Designing a minibinder against carbon monoxide dehydrogenase

Our target is carbon monoxide dehydrogenase from Chloroflexota, possibly a single domain of it.

Target sequence: MKFDGKVKINASRQVVWDFLTDPDLVSQCAPGVNTVEVVEPDKKFRTDVGIALGAVKVSFAMEVEWVELDSPNLAVMRARGNAPGSAAEVEANMDLQETDDGMTELNWRADVQIMGRIASLAMRLAPGVTKKLVGEFFDCVVARIEK

Starting minibinder, 94 residues: GPLSLKEIKKLYKKAAKSGKKDDLMNLMKQLQDFAEENNIESDEIFDKLIEAAEKIYDLFEDGDDDDDDDDDLMEEISKLFNEIVELLEKAANQ

Predicted complex (target, then binder):
Amino acid sequence: MKFDGKVKINASRQVVWDFLTDPDLVSQCAPGVNTVEVVEPDKKFRTDVGIALGAVKVSFAMEVEWVELDSPNLAVMRARGNAPGSAAEVEANMDLQETDDGMTELNWRADVQIMGRIASLAMRLAPGVTKKLVGEFFDCVVARIEK
Amino acid sequence: GPLSLKEIKKLYKKAAKSGKKDDLMNLMKQLQDFAEENNIESDEIFDKLIEAAEKIYDLFEDGDDDDDDDDDLMEEISKLFNEIVELLEKAANQ
């Protein structure tokens, strides 16, 4: 499943970059995140994430790796997660561009694969769930950065 | 607060009679809330919840041609709910 979007943030690329690449800061905006453990700075962290798929709650133990960190322009990450009888794989990137008015335009893309017991349900519900989660995430990010 | 299993069984009987999607999905939520409140973690309960959710979505995905299939799907959903309640009762008494 492939997703993408754009967000405009009233801050410099470096401010946006520093927020989004800090697992402790960014996790405060990630819906359903319960824990964050930095395994290797700027390389790997672990997080437990609870996702609601309609009436069914699913908890993933996620491991996230930075594939590329080209500060303050491009970040690429891969994540792998496990839940009872299911697995998830995520490959995502963001690129940051400075706009003419001194703001940041963030372009993000994600490729999400869900395998196992929840795969059929996840694919059925993913457009709505993703729209809600991404919206809540970036609303929080914008609010935290622009305060 | 979370409903008791006795209350959940009453809610199921009403939902099965109404046949409404929202009623069946609310029942799913109440079963999960009960499990969470009682610290019950079970792969078997989770698998049955997923199966029930998929059958509920299948029940409401199609048109009139599926009336005979609808009765079969409701029977399967009913069986799954009863199995989940039995598992929750057993786990809550331990």

Every structure and binding outcome here comes from a prediction model, not from an experiment.

Consider Q32->E, in the binder's second helix. Predicted affinity falls relative to the parent, meaning the best design so far. Q32 rests against target V56 and K57 and hydrogen bonds to the K57 backbone. An acid beside a lysine sounds attractive, but the model cannot place this variant confidently. Glutamate lacks the amide's hydrogen bond donor, which may be what that backbone needs. We keep Q32.

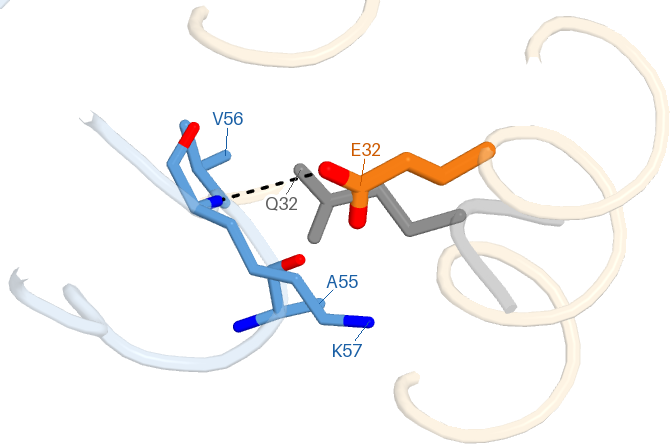
Q32->E near target A55, V56 and K57, with the old side chain gray, the new one orange and target residues blue. Only one of the repeated predictions is pictured each time, with dashes for its possible hydrogen bonds; the description keeps to bonds found in a majority of the models.

The binder with F46->D, in the third helix, is a weaker predicted hit than the parent. The phenylalanine lies against target V58, P84 and I118, all nonpolar. With aspartate, no reliable binding arrangement emerges, probably because we have traded a broad hydrophobic surface for a charge that is costly to bury. F46 stays.

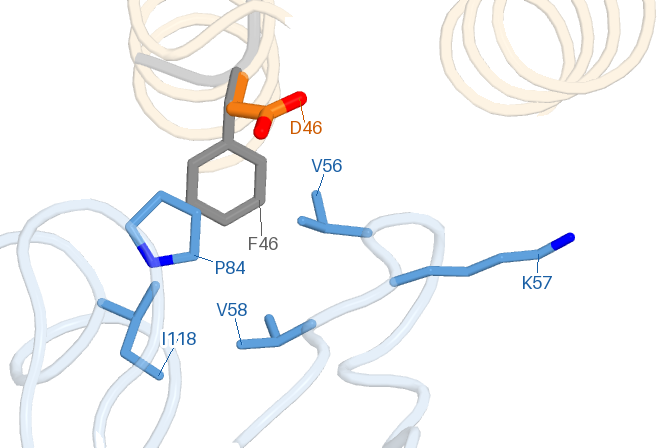
F46->D, laid onto the parent's pose, with target V56, K57, V58, P84 and I118.

Once K29->Q is introduced in the second helix, the design becomes a tighter binder in the prediction. The lysine only grazes target A55. Glutamine settles against it and hydrogen bonds to the backbone of target G54, while binder A53 picks up a contact with target L121. A neutral amide seems well suited to this loop, whose small residues leave the backbone accessible. This is our new parent.

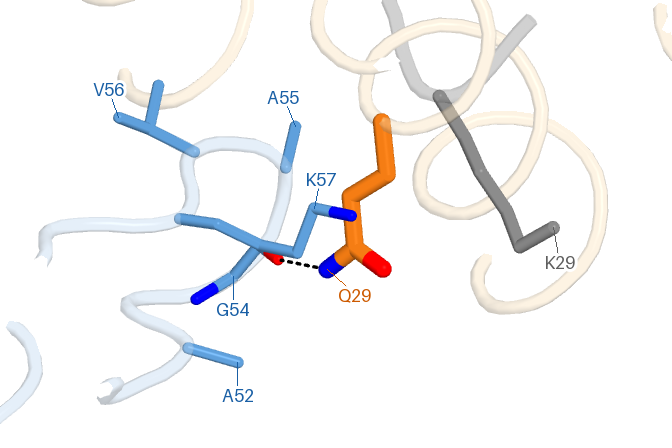
K29->Q beside target A52, G54, A55, V56 and K57.

The complex with the Q32->R variant is predicted to hold together far less tightly than the parent's. In place of glutamine's packing and backbone hydrogen bond at target K57, we get an uncertain placement. Arginine can donate hydrogen bonds, but it is longer and brings positive charge up to a lysine. Since glutamate also loses, the site seems to want a neutral amide. We discard the change.

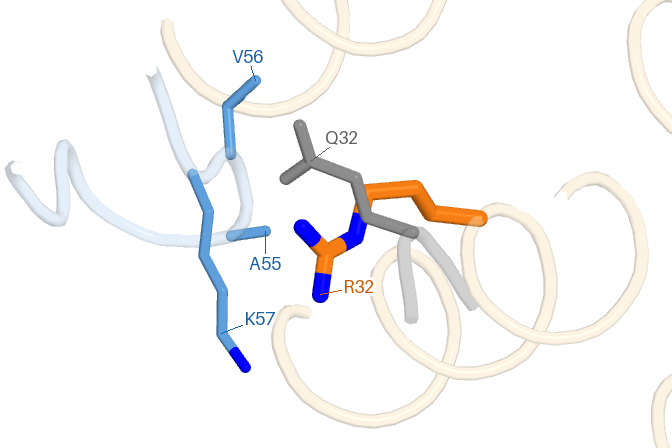
Q32->R alongside target A55, V56 and K57.

Now it is M28->R that we evaluate, one turn earlier on that helix, and the result is a much looser predicted binder than the parent. Methionine leans on target A55; with arginine, the model finds no convincing complex. An alanine's methyl group offers nothing to compensate a charge, which is a likely explanation. The parent stands.

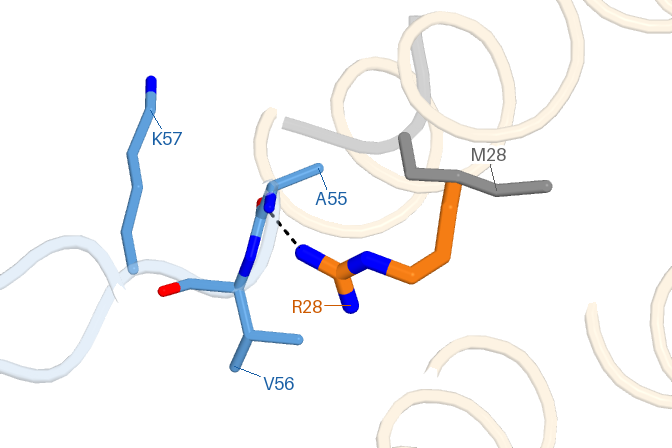
M28->R with target A55, V56 and K57.

The binder with E54->Y, in the third helix, is predicted to underperform the parent. The glutamate hydrogen bonds to target S120 and sits against L121, both in a helix. The tyrosine variant has no dependable docking position. Its stiff ring may fit poorly where a flexible side chain can adapt, though we cannot see that directly. We retain E54.

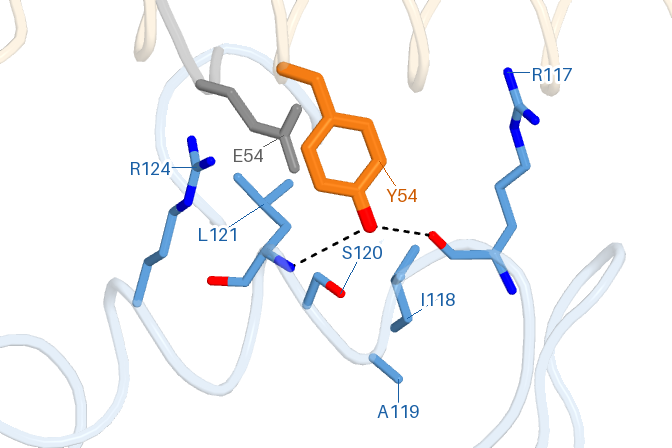
E54->Y facing target R117, I118, A119, S120, L121 and R124.

Consider M28->F. Computed affinity rises far above the parent's. Phenylalanine contacts target A55, just as methionine does. Elsewhere, binder L49 gains contact with target V56, and binder E54 gives up its hydrogen bond to target S120. These shifts hardly explain so large a gain, but a broad, rigid ring may cover the target loop better and steady the binder's helices. We carry F28 forward with Q29.

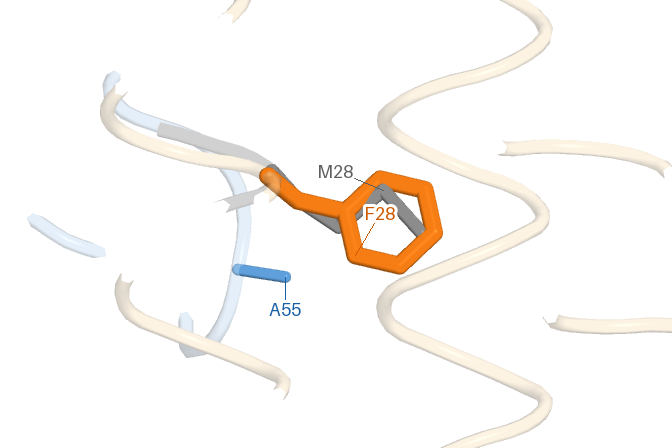
M28->F next to target A55.

With F28->V, we have a weaker predicted hit than the parent. Valine still reaches target A55, but the interface shifts around it. The binder's M25 and Q29 lose their contacts with target G54, and its D43 loses a salt bridge to target R117. In exchange, binder E36 pairs with target K57, I50 meets target V56, and E54 hydrogen bonds to the target's L121 backbone. Apparently that is a poor trade, and this position needs bulk as well as hydrophobicity. F28 remains.

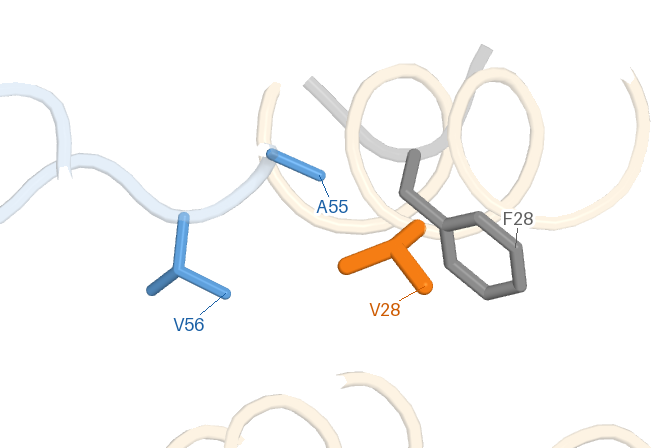
F28->V near target A55 and V56.

Once L49->I is introduced in the third helix, predicted binding weakens relative to the parent. Both side chains touch target V56, so the contacts do not tell us why. Isoleucine branches closer to the backbone, which may suit the helix or the local packing less well. We stay with leucine.

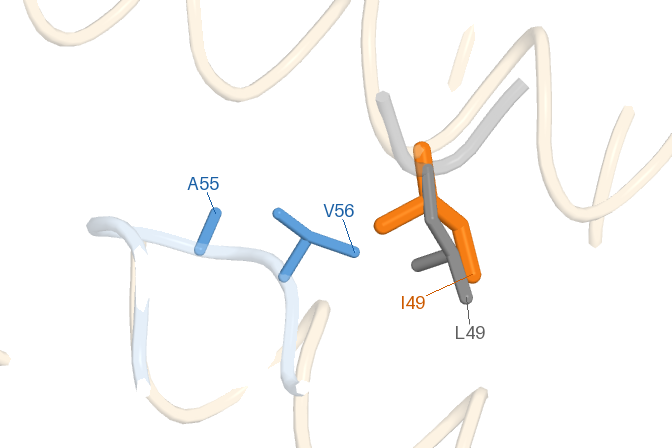
L49->I beside target A55 and V56.

The A53->W variant forms a complex expected to be far less tight than the parent's. This third-helix alanine nestles against target A55 and L121, where a loop and a helix of the target meet the binder. With tryptophan, the model cannot settle on a binding position. Most likely there is no room for so large a ring, and we drop it.

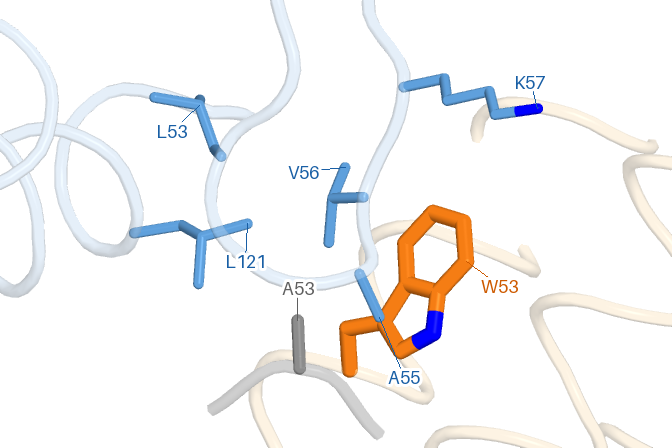
A53->W among target L53, A55, V56, K57 and L121.

Next it is Q32->D under evaluation, and it gives a far looser predicted binder than the parent. Glutamine hydrogen bonds to the backbone of target K57 and lies against that residue, whereas the aspartate variant cannot be positioned with confidence. Aspartate is shorter and lacks the donor. Together with glutamate and arginine, it suggests that both reach and neutral hydrogen bonding matter. Q32 is kept.

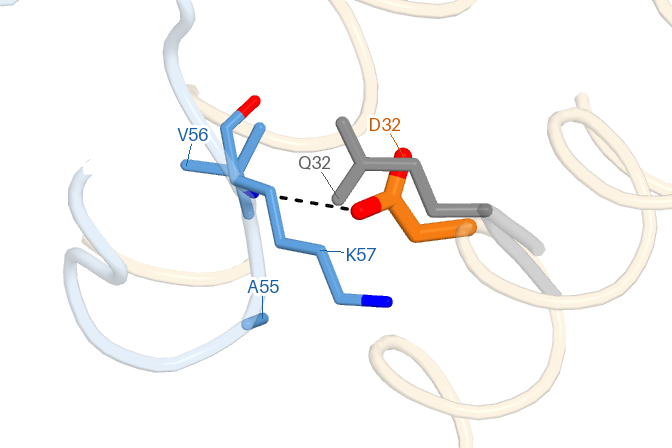
Q32->D with target A55, V56 and K57.

The binder with Q29->K, restoring the starting residue, falls short of the parent in the prediction. The hydrogen bond to the target's G54 backbone disappears, lysine merely brushes target A55, and binder F28 loses its own contact with A55. A new salt bridge from binder E36 to target K57 does not appear to compensate. So glutamine is favored with either methionine or phenylalanine next door, and we keep it.

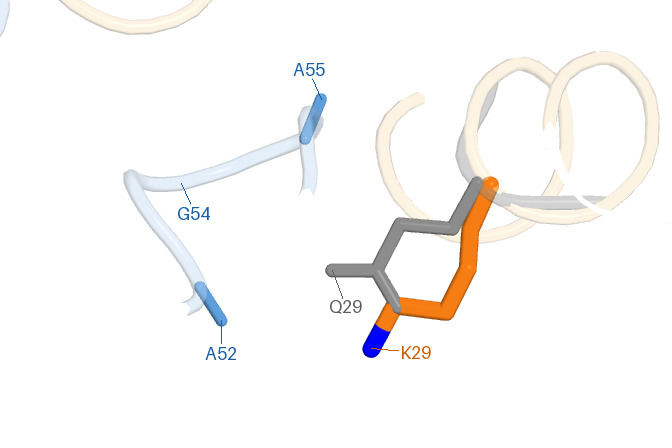
Q29->K near target A52, G54 and A55.

Consider F46->I. Modelled affinity drops below the parent's. In this parent, the ring spans target V56, R117 and I118, while isoleucine reaches only R117. Binder D62 gains a salt bridge to target R124, yet the design still loses. Taken with the aspartate result, this suggests that the patch needs a large nonpolar side chain to cover it. F46 stays in place.

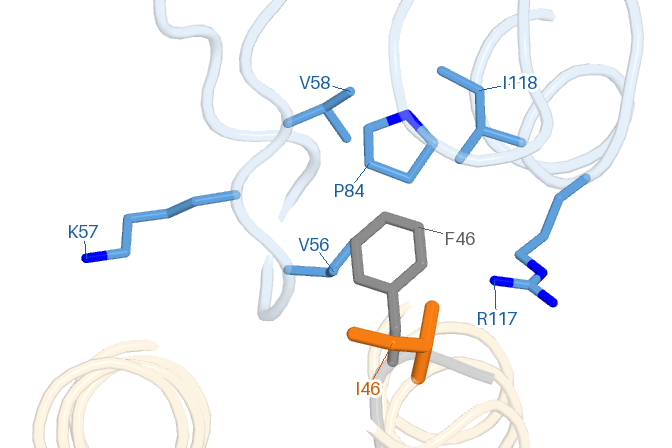
F46->I with target V56, K57, V58, P84, R117 and I118.

The binder with D58->E, farther along the third helix, is a predicted hit comparable to the parent. Either acid forms a salt bridge with target R124. Arginine is long and flexible, so it can presumably accommodate the extra methylene. With nothing gained, we keep D58.

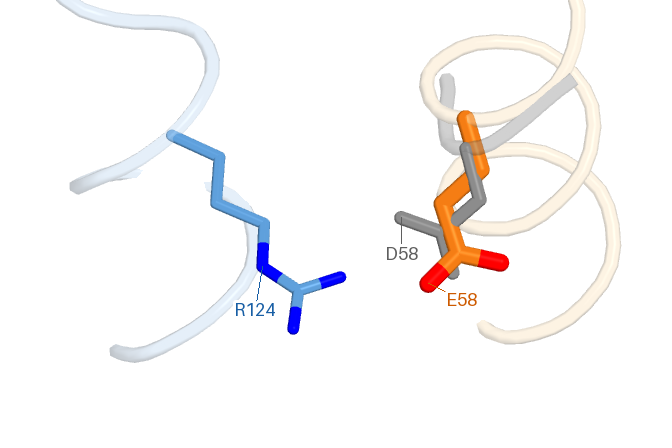
D58->E opposite target R124.

Once A53->S is introduced, the design is predicted to bind more tightly than the parent. Serine preserves alanine's contacts with target A55 and L121, and its hydroxyl finds backbone hydrogen bond partners in target L53, A55 and V56. Binder F46 also gains contact with target V58, while target R124 gains a backbone hydrogen bond with binder E54 and a salt bridge with binder E61. Unlike tryptophan, serine seems small enough to fit, and it can satisfy polar groups that alanine cannot. S53 joins the parent.

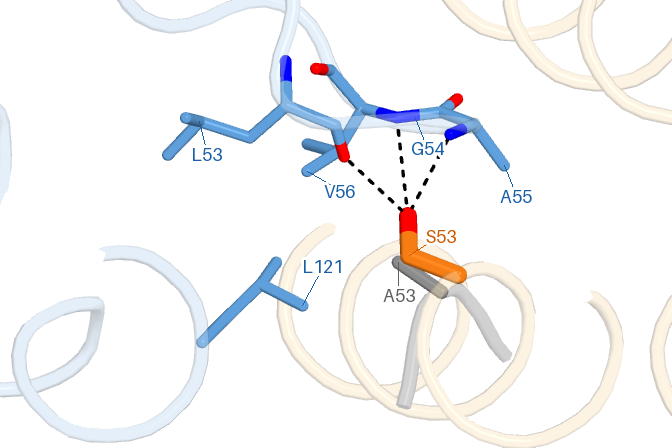
A53->S among target L53, G54, A55, V56 and L121.

The complex with the I56->L variant, changed in the binder's third helix, is predicted to be about as tight as the parent's. Either residue only skims target A55, which may be why the swap matters little. Binder S53 loses its packing against A55, and binder E54 and E61 lose their links to target R124, without a clear cost. We leave I56 as it is.

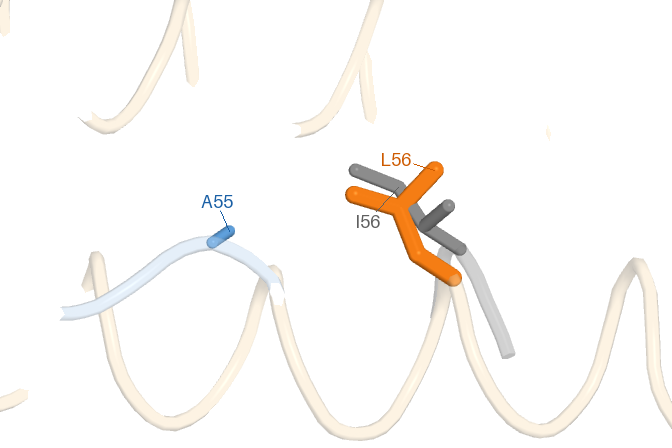
I56->L beside target A55.

The best design overall carries M28->F, K29->Q and A53->S. It is predicted to bind far better than the starting design, with a confidently modelled interface.

Final sequence: GPLSLKEIKKLYKKAAKSGKKDDLMNLFQQLQDFAEENNIESDEIFDKLIEASEKIYDLFEDGDDDDDDDDDLMEEISKLFNEIVELLEKAANQ

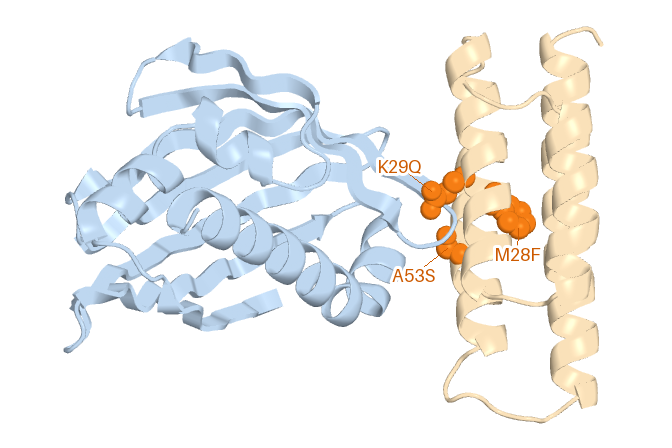
The whole final complex, with the target pale blue, the binder pale orange and side chains that differ from the start as orange spheres.

So what does this target want? The predictions favor a binder whose second and third helices close around the target's stretch from L53 to V58 and reach across to R117, I118, L121 and R124. For backbone hydrogen bonds, they favor neutral polar side chains on the binder: glutamine at 29 for target G54, glutamine at 32 for target K57, and a small serine at 53. For packing, they favor phenylalanine at 28 against target A55, phenylalanine at 46 across target V56, V58, R117 and I118, and leucine at 49 against target V56. Binder M25, I50 and Y57 add nonpolar contacts, though we have not varied them.

Around this core, the modelled salt bridges join binder D33 to target K57, D43 and D47 to target R117, and D58 and E61 to target R124. Only position 58 is tested among these, and either acid serves. Binder position 56 likewise accepts isoleucine or leucine.

The predictions argue against the charged replacements tried at binder positions 28, 29, 32 and 46, against smaller branched residues at 28 and 46, against isoleucine at 49, and against bulky rings at 53 and 54. Here they favor close fit and backbone hydrogen bonding, and an extra salt bridge does not appear to make up for losing either.